Tuning an antibody against a Pseudoalteromonas DUF6916 protein

The target is a DUF6916 domain-containing protein from Pseudoalteromonas, or possibly one domain of it: MEKYTFENLKSIEGQPLEIKSPDYQASLQISEVTYSPTNNEHWEGYIVYLKNTDTSNVPEQGNYMVSHPELGSVELFMCPNSPSEIEIIFSRKKVLNEP

The starting binder is an antibody Fv: VH: QVQLPESGPRLVKPSETLSLTCSVSGESISNYNYYWTWIRQHPGKGLEWIGNIDDDGDTNYSPSLKTRLTISIDTSKNQFYLRLNSATAADTAVYYCARLRRSLWLGGFNGDGTMVWGQGTTVTVSS VL: DIVMTQSPLSLPVTPGEPASISCRSSQSRIHGGLRIYVDWYLQKPGQSPQLLIYLDNMRFSGVPDRFSGSGSGTYFTLKISRVEAEDVGVYYCMQSLQGRLTFGQGTKVEIK

Predicted starting complex, target first:
């Protein structure tokens, strides 16, 4: 989970993520990593957009095991926006380091 | 577990200010993961969002109530408050405080749920 | 603001039958790529609302699997595969985006 930061995901923009559930398995390319309107001083809010080229096999909204060789595996909530565009929304509590 | 008892006068006269307190227990109101929320339900009607406040004191108000509405927070008392000015009979309702989770998408939604509700308190506005 | 419209507003049922409630949002997407997500609540007589489904289709802990949710774009559905007597009450859909909430009008489910 902690490796799925904005910086790390942005650095692999264009690469695939492996997506797996009991009923679905695919390798989907990261088409864009961008900040969301929920981003603020206390919350890091960002979105990963995935491209689905097999528009006859669109994943249902739900939790999936998401994997990448450099980031590891994590369960993430994933939503189709259309047959070809899928999003993963991140909202992370910012680490407040005491001075 | 977190609890959100509502308190305040049960009878309010027309034109006076409706004032309620939500006393949060089992959790710190300073937790920035949450919006501290007021919702009401008129007799025999559905649920209506009033507004909320976060730990920084930033508010969101329902447009229909915004001109009469003040929500405030006191982190030292672990309480947040509703003030609705110029009350009318149309403000008669059950009032709920609630804890609304701001967002948590990391690691899947962990089963906390989006919102935790208080028990509700009935406020009647009449002469 | 986003308007949530429920249908039907009254739903008489016979125990053992399926039931379906819909909720339609006035918008499908907010600027910046965010989309509408819907929660479903049940308010049993004399009780505070209780969460059934969040994020359109995620069943809350302890909720029976006869409850399911789905949604796409502006159209969201709660289904009960086999209604039981304990399922009576008023069902509400709700959306929450950036701290702003909107409820549907409620659907009263009752035994015929």
């Amino acid at each position: 989970m902690e490796k799925y930061t904005f910086e790390n995901l942005k650095s692999i923009e264009g690469q695939p993520l492996e997506i797996k559930s009991p009923d679905y398995q695919a390798s989907l390319q990261i088409s864009e990593v961008t900040y969301s309107p929920t981003n603020n001083e206390h919350w890091e809010g960002y979105i990963v957009y995935l491209k689905n080229t097999d528009t006859s096999n669109v994943p249902e909204q739900g939790n999936y095991m998401v994997s990448h060789p450099e980031l590891g595996s994590v369960e993430l909530f994933m939503c189709p926006n259309s047959p070809s565009e899928i999003e993963i929304i991140f909202s992370r509590k910012k680490v407040l380091n005491e001075p | 577990q977190v609890q959100l008892p509502e308190s305040g006068p049960r009878l309010v006269k027309p034109s006076e200010t409706l004032s309620l307190t939500c006393s949060v227990s089992g959790e710190s109101i300073s937790n920035y993961n949450y919006y501290w929320t007021w919702i009401r339900q008129h007799p025999g009607k559905g649920l209506e969002w009033i507004g909320n406040i976060d730990d920084d004191g930033d508010t969101n108000y329902s447009p229909s109530l915004k001109t009469r509405l003040t929500i405030s927070i006191d982190t030292s008392k672990n309480q947040f408050y509703l003030r609705l000015n110029s009350a009318t009979a149309a403000d008669t309702a059950v009032y709920y405080c609630a804890r609304l989770r701001r967002s948590l998408w990391l690691g899947g939604f962990n089963g906390d749920g989006t919102m935790v509700w208080g028990q509700g308190t009935t406020v009647t506005v009449s002469s | 603001d986003i308007v949530m419209t429920q249908s039907p507003l009254s739903l008489p049922v016979t125990p053992g039958e399926p039931a379906s409630i819909s909720c339609r949002s006035s918008q499908s997407r907010i600027h910046g790529g965010l989309r509408i997500y819907v929660d479903w609540y049940l308010q049993k007589p004399g009780q505070s609302p209780q969460l059934l489904i969040y994020l359109d289709n995620m069943r809350f802990s302890g909720v029976p699997d006869r409850f399911s949710g789905s949604g796409s774009g502006t159209y969201f559905t709660l289904k009960i595969s086999r209604v039981e007597a304990e399922d009576v009450g008023v069902y509400y859909c709700m959306q929450s985006l950036q701290g702003r909430l909107t409820f549907g009008q409620g659907t009263k489910v009752e035994i015929k």

The site is mostly strands, with a few adjoining loops. VH rests against the target's Trp43, Lys93 and the stretch from Ile89 to Ser91. VL covers the target's Pro37, Thr38, Phe77 and Cys79, hydrogen bonds to Gln61 and Asn81, and forms a salt bridge with Glu87.

Antibody residues are marked VH or VL and numbered sequentially along each chain. The structures and outcomes here are computed rather than measured, so read every effect on binding as a prediction.

1. VH Gly108, in CDR-H3, has no steady contact with the target. Would changing it to Glu be preferred over the starting design? Yes, it is predicted to bind better, and it becomes the running best. The glutamate makes no steady contact either, but VL Leu34 now meets the target's Ile89, and VL Arg35 its Glu87. The benefit is probably indirect, perhaps because replacing a flexible glycine alters how the antibody sits.

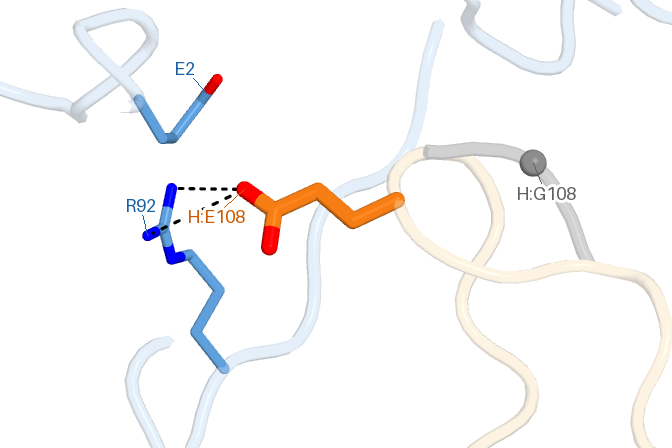
VH Gly108 to Glu near target Glu2 and Arg92, with the old binder laid onto the new pose, the old side chain gray, the new one orange and target residues blue. These views use one predicted model apiece and draw its polar contacts as dashes; a bond that most other predictions lack is treated as absent in the text.

2. VL Leu34, in CDR-L1, lies against the target's Pro37, Thr38 and Ile89. Is changing it to Ala neutral for binding? No, it is predicted to be detrimental. This design has no reliable pose, so its contacts are unknown. Alanine is plausibly too short to cover this largely nonpolar patch.

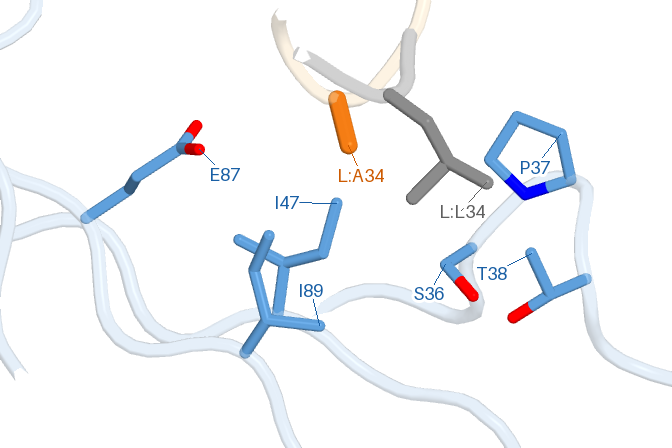
VL Leu34 to Ala, with target Pro37, Thr38 and Ile89.

3. VH Arg102, in CDR-H3, leans on the target's Trp43. Is a design with Ala here better, worse or the same as the running best? About the same in the prediction, so arginine stays. The alanine touches target Lys93, which gains a salt bridge from VH Asp54 but loses contact with VH Tyr32. VH Tyr35 meets target Trp43, suggesting that neighbors can compensate for the missing arginine.

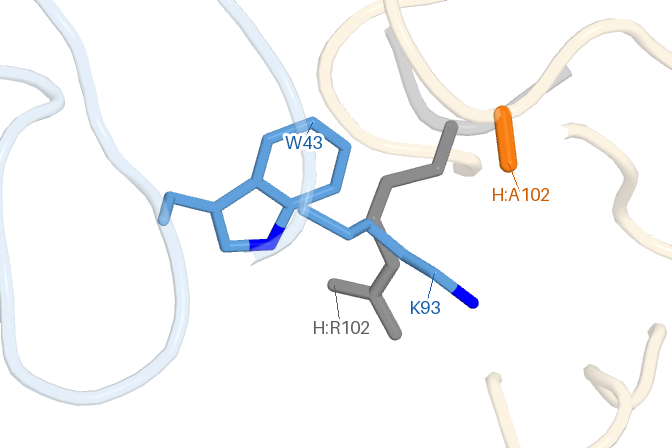
VH Arg102 to Ala, with target Trp43 and Lys93.

4. Next door, VH Ser103 only grazes the target's Trp43 and Ser91. Would changing it to Pro be preferred? No, neither design has a predicted edge, and serine stays. Proline has no steady contact of its own. VH Trp105 picks up target Ser91, while VL Arg35 and VL Tyr37 lose target Glu87 and Ile89, respectively. These shifts may roughly cancel.

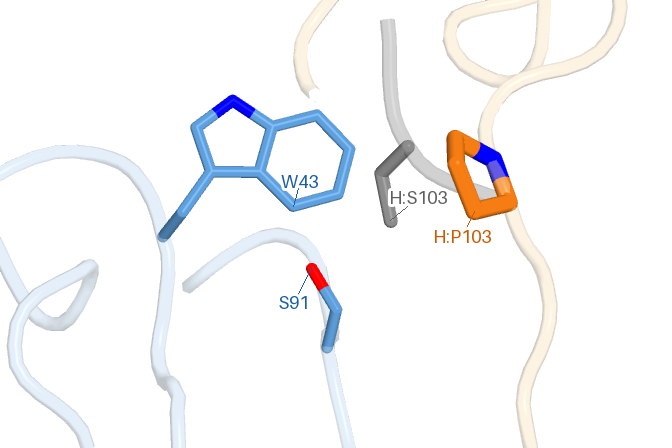
VH Ser103 to Pro, with target Trp43 and Ser91.

5. VH Tyr32, in CDR-H1, sits against the target's Trp43 and Lys93. Is changing it to Ile neutral? No, modelled binding is worse. Isoleucine keeps Lys93 but loses Trp43, and VL Leu34 slips off target Ile89. A flat aromatic ring probably suits the tryptophan better than a shorter, branched side chain does.

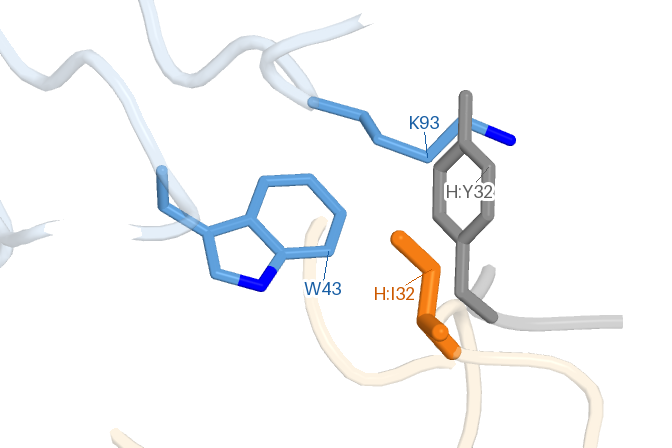
VH Tyr32 to Ile, with target Trp43 and Lys93.

6. VH Leu106, in CDR-H3, brushes the target's Leu76 and Ile89. Does changing it to Phe make binding better, worse or the same? It is computed to be about the same, so leucine stays. VH Trp105 gains contact with target Ser91, but the new ring finds no steady partner, which may be why the extra bulk adds nothing.

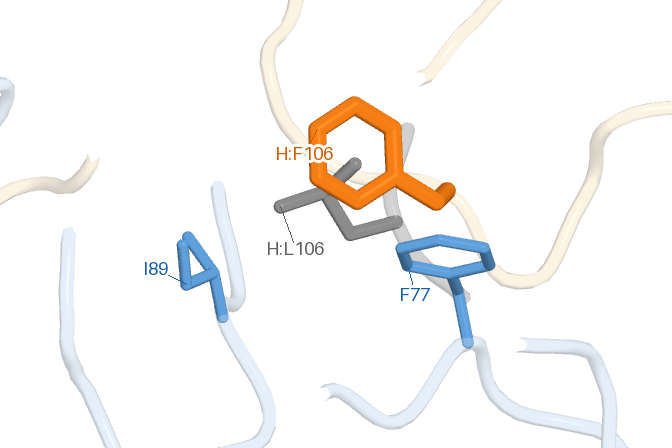
VH Leu106 to Phe, with target Phe77 and Ile89.

7. VL Asn57, in CDR-L2, rests against the target's Gln61 and hydrogen bonds to its backbone. Would a design with Tyr here be preferred? No, the running best is predicted to bind far better. The new design cannot be placed on the target with confidence. A backbone hydrogen bond demands precise spacing, which a small amide can supply and a bulky ring probably cannot.

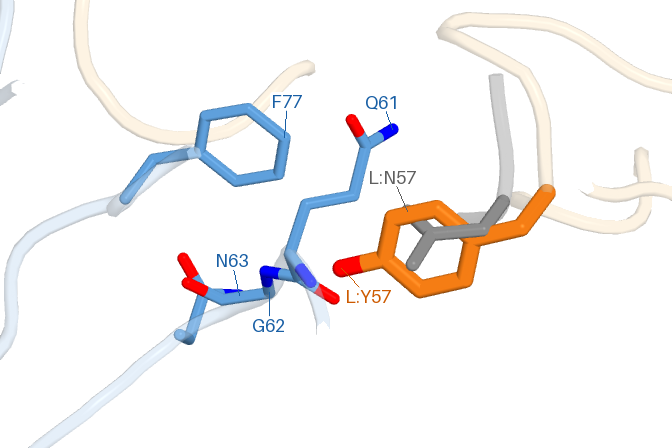
VL Asn57 to Tyr, with target Gln61, Gly62, Asn63 and Phe77.

8. VL Arg35, in CDR-L1, lies along the target's Cys79 and Glu87. Is changing it to Phe neutral? No, predicted binding is far worse, and no dependable pose emerges. A rigid, uncharged ring is likely a poor substitute for a long, positive side chain beside an acidic residue.

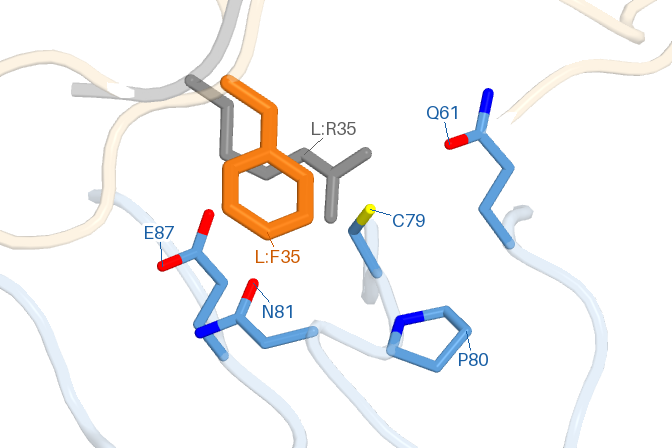
VL Arg35 to Phe, with target Gln61, Cys79 and Glu87.

9. VL Leu34 still covers the target's Pro37, Thr38 and Ile89. Is Gly here better, worse or the same? Far worse, by prediction, with a pose too uncertain to interpret. Alanine hurts and glycine hurts more, consistent with a need for nonpolar bulk. Glycine may also loosen the loop.

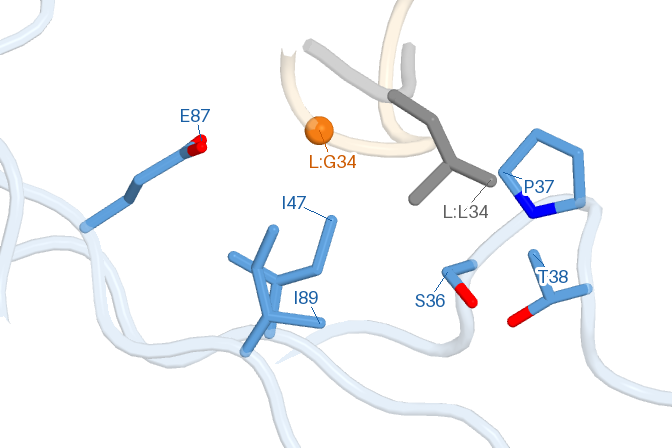
VL Leu34 to Gly, with target Pro37, Thr38 and Ile89.

10. VL Gly32, also in CDR-L1, makes no lasting contact with the target. Would changing it to Arg be preferred? Yes, modelled binding improves, and the change joins VH Glu108 in the running best. Arginine forms salt bridges with the target's Glu32 and Glu85 and lies against its Tyr49. Reaching this acidic patch apparently outweighs the VL packing lost at target Glu87 and Ile89.

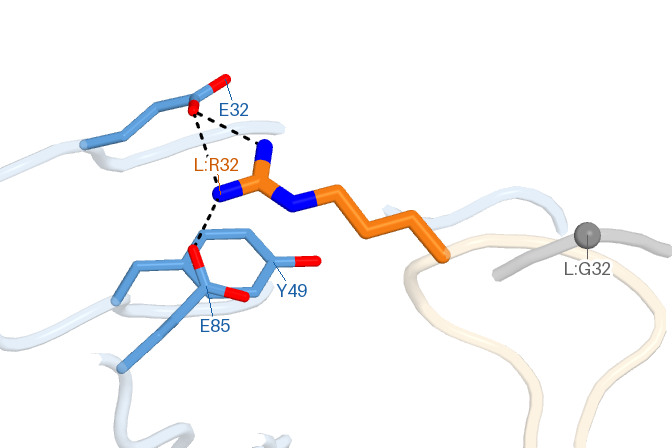
VL Gly32 to Arg, with target Glu32, Tyr49 and Glu85, and the old binder laid onto the new pose.

11. VL Tyr37, in CDR-L1, skims the target's Gln61, Phe77, Cys79, Glu87 and Ile89. Is changing it to Phe neutral? No, it is predicted to be beneficial, and it is carried forward. The ring now packs against Phe77, Cys79 and Ile89, although VL Asp56 loses its packing against target Gln61. Removing the hydroxyl probably lets the ring settle into this hydrophobic patch without burying a polar group.

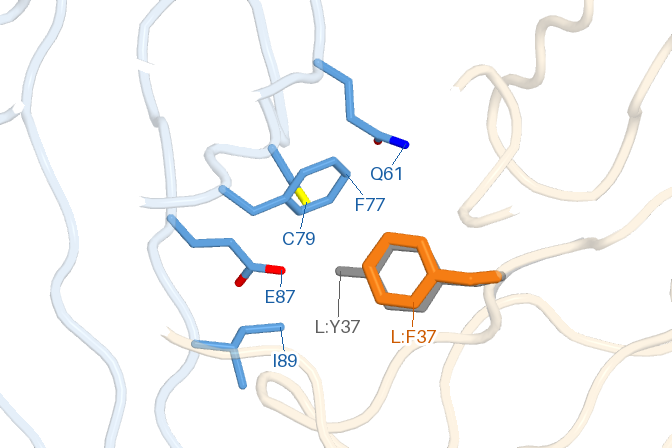
VL Tyr37 to Phe, with target Phe77, Cys79 and Ile89.

12. VL Gly33, in the same loop, lightly touches the target's Ile47, Tyr49 and Ile89. Is Glu here better, worse or the same? Far better in the prediction, making this the running best. Glutamate fits against the target's Ser36, Pro37 and Ile47. VH Trp105 leaves target Met1 and Arg92 for Phe77 and Ile89, forming a backbone-to-backbone hydrogen bond with Phe77, while VL Arg32 loses a hydrogen bond to target Tyr49. The glutamate makes no salt bridge, so the gain may come from added packing and a better-seated CDR-H3.

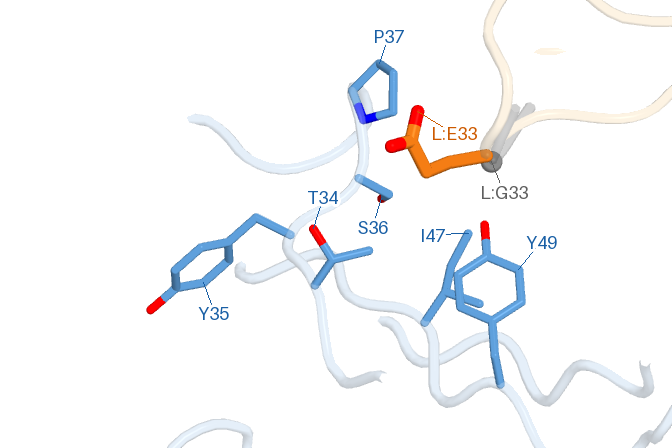
VL Gly33 to Glu, with target Ser36, Pro37 and Ile47.

13. VH Ser103 now just brushes the target's Ser91. Would changing it to Ala be preferred? No, the running best is expected to bind far better. Alanine has no steady contact, VH Trp105 loses its packing and backbone bond with target Phe77, and VH Asp56 loses a salt bridge to target Lys93. Serine may help shape CDR-H3. Proline, tolerated earlier, might brace the loop another way, though that design lacked the later VL changes.

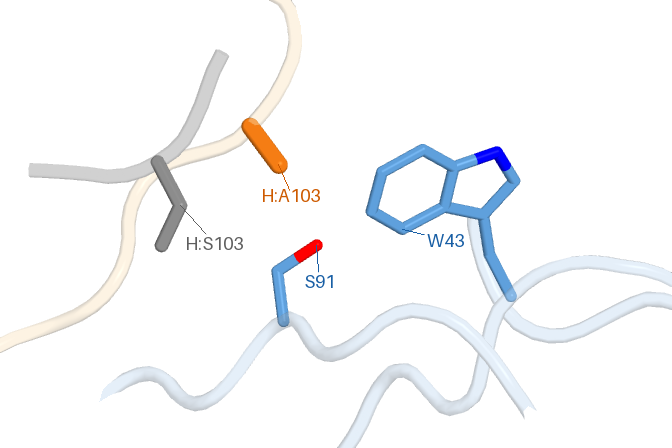
VH Ser103 to Ala, with target Trp43 and Ser91.

14. Is it neutral to change VH Ser103, with its faint touch on target Ser91, to Gly? No, computed binding is far worse. Glycine keeps that touch and VL Arg35 gains target Ile89, but VH Trp105 loses both Phe77 and Ile89, including the backbone bond. This again suggests that the position matters through the shape of the loop.

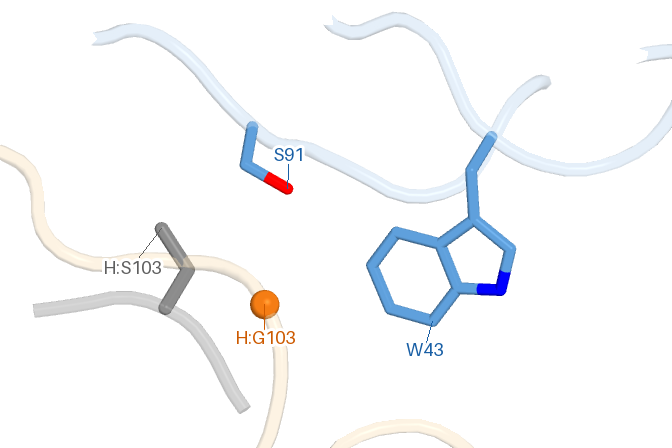
VH Ser103 to Gly, with target Trp43 and Ser91.

15. VL Arg35 hydrogen bonds to the target's Gln61 in the running best. Is Lys here better, worse or the same? It is predicted to be far worse. Lysine only skims Gln61 and nearby target residues, and VH Trp105 loses its backbone bond to target Phe77. Since both lysine and phenylalanine fare badly, the position seems to need arginine's reach and hydrogen-bonding group, beyond charge or bulk alone.

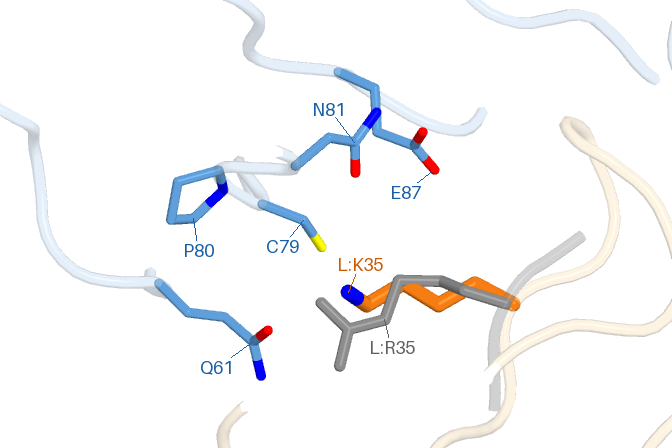
VL Arg35 to Lys, with target Gln61, Cys79, Asn81 and Glu87.

The best design overall is design 12, which combines VH Gly108 to Glu, VL Gly32 to Arg, VL Gly33 to Glu and VL Tyr37 to Phe. It has a confidently modelled interface and is predicted to bind far better than the start: VH: QVQLPESGPRLVKPSETLSLTCSVSGESISNYNYYWTWIRQHPGKGLEWIGNIDDDGDTNYSPSLKTRLTISIDTSKNQFYLRLNSATAADTAVYYCARLRRSLWLGEFNGDGTMVWGQGTTVTVSS VL: DIVMTQSPLSLPVTPGEPASISCRSSQSRIHRELRIFVDWYLQKPGQSPQLLIYLDNMRFSGVPDRFSGSGSGTYFTLKISRVEAEDVGVYYCMQSLQGRLTFGQGTKVEIK

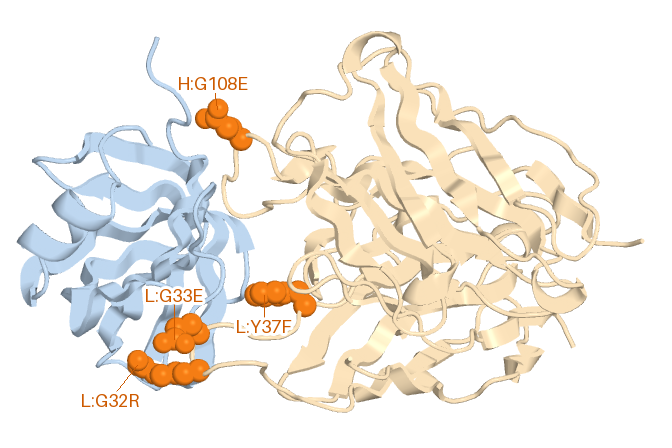
The final complex, with the target pale blue, the binder pale orange and side chains that differ from the start as orange spheres.

So what does this target want? The predictions favor a CDR-L1 that matches the surface residue by residue. That means Arg at VL 32 for the target's acidic Glu32, Glu at VL 33 against its Ser36, Pro37 and Ile47, and a bulky nonpolar Leu at VL 34 over Pro37 and Thr38. Phe at VL 37 suits the target's hydrophobic Phe77, Cys79 and Ile89, while VL Arg35 and VL Asn57 supply hydrogen bonds to its Gln61.

In VH, the predictions favor an aromatic Tyr32 against target Trp43, and a CDR-H3 that holds VH Trp105 against target Phe77 and Ile89. VH Ser103 and VH Glu108 appear to help indirectly. VH Arg102 and VH Leu106 look more forgiving, though each was changed only once, before the VL improvements.

The changes to avoid are shrinking VL Leu34, putting a large ring at VL Asn57, trading VH Tyr32 for isoleucine, and replacing VL Arg35, even with lysine. Alanine and glycine at VH Ser103 are also strongly disfavored: a residue that hardly meets the target can still matter greatly to predicted binding.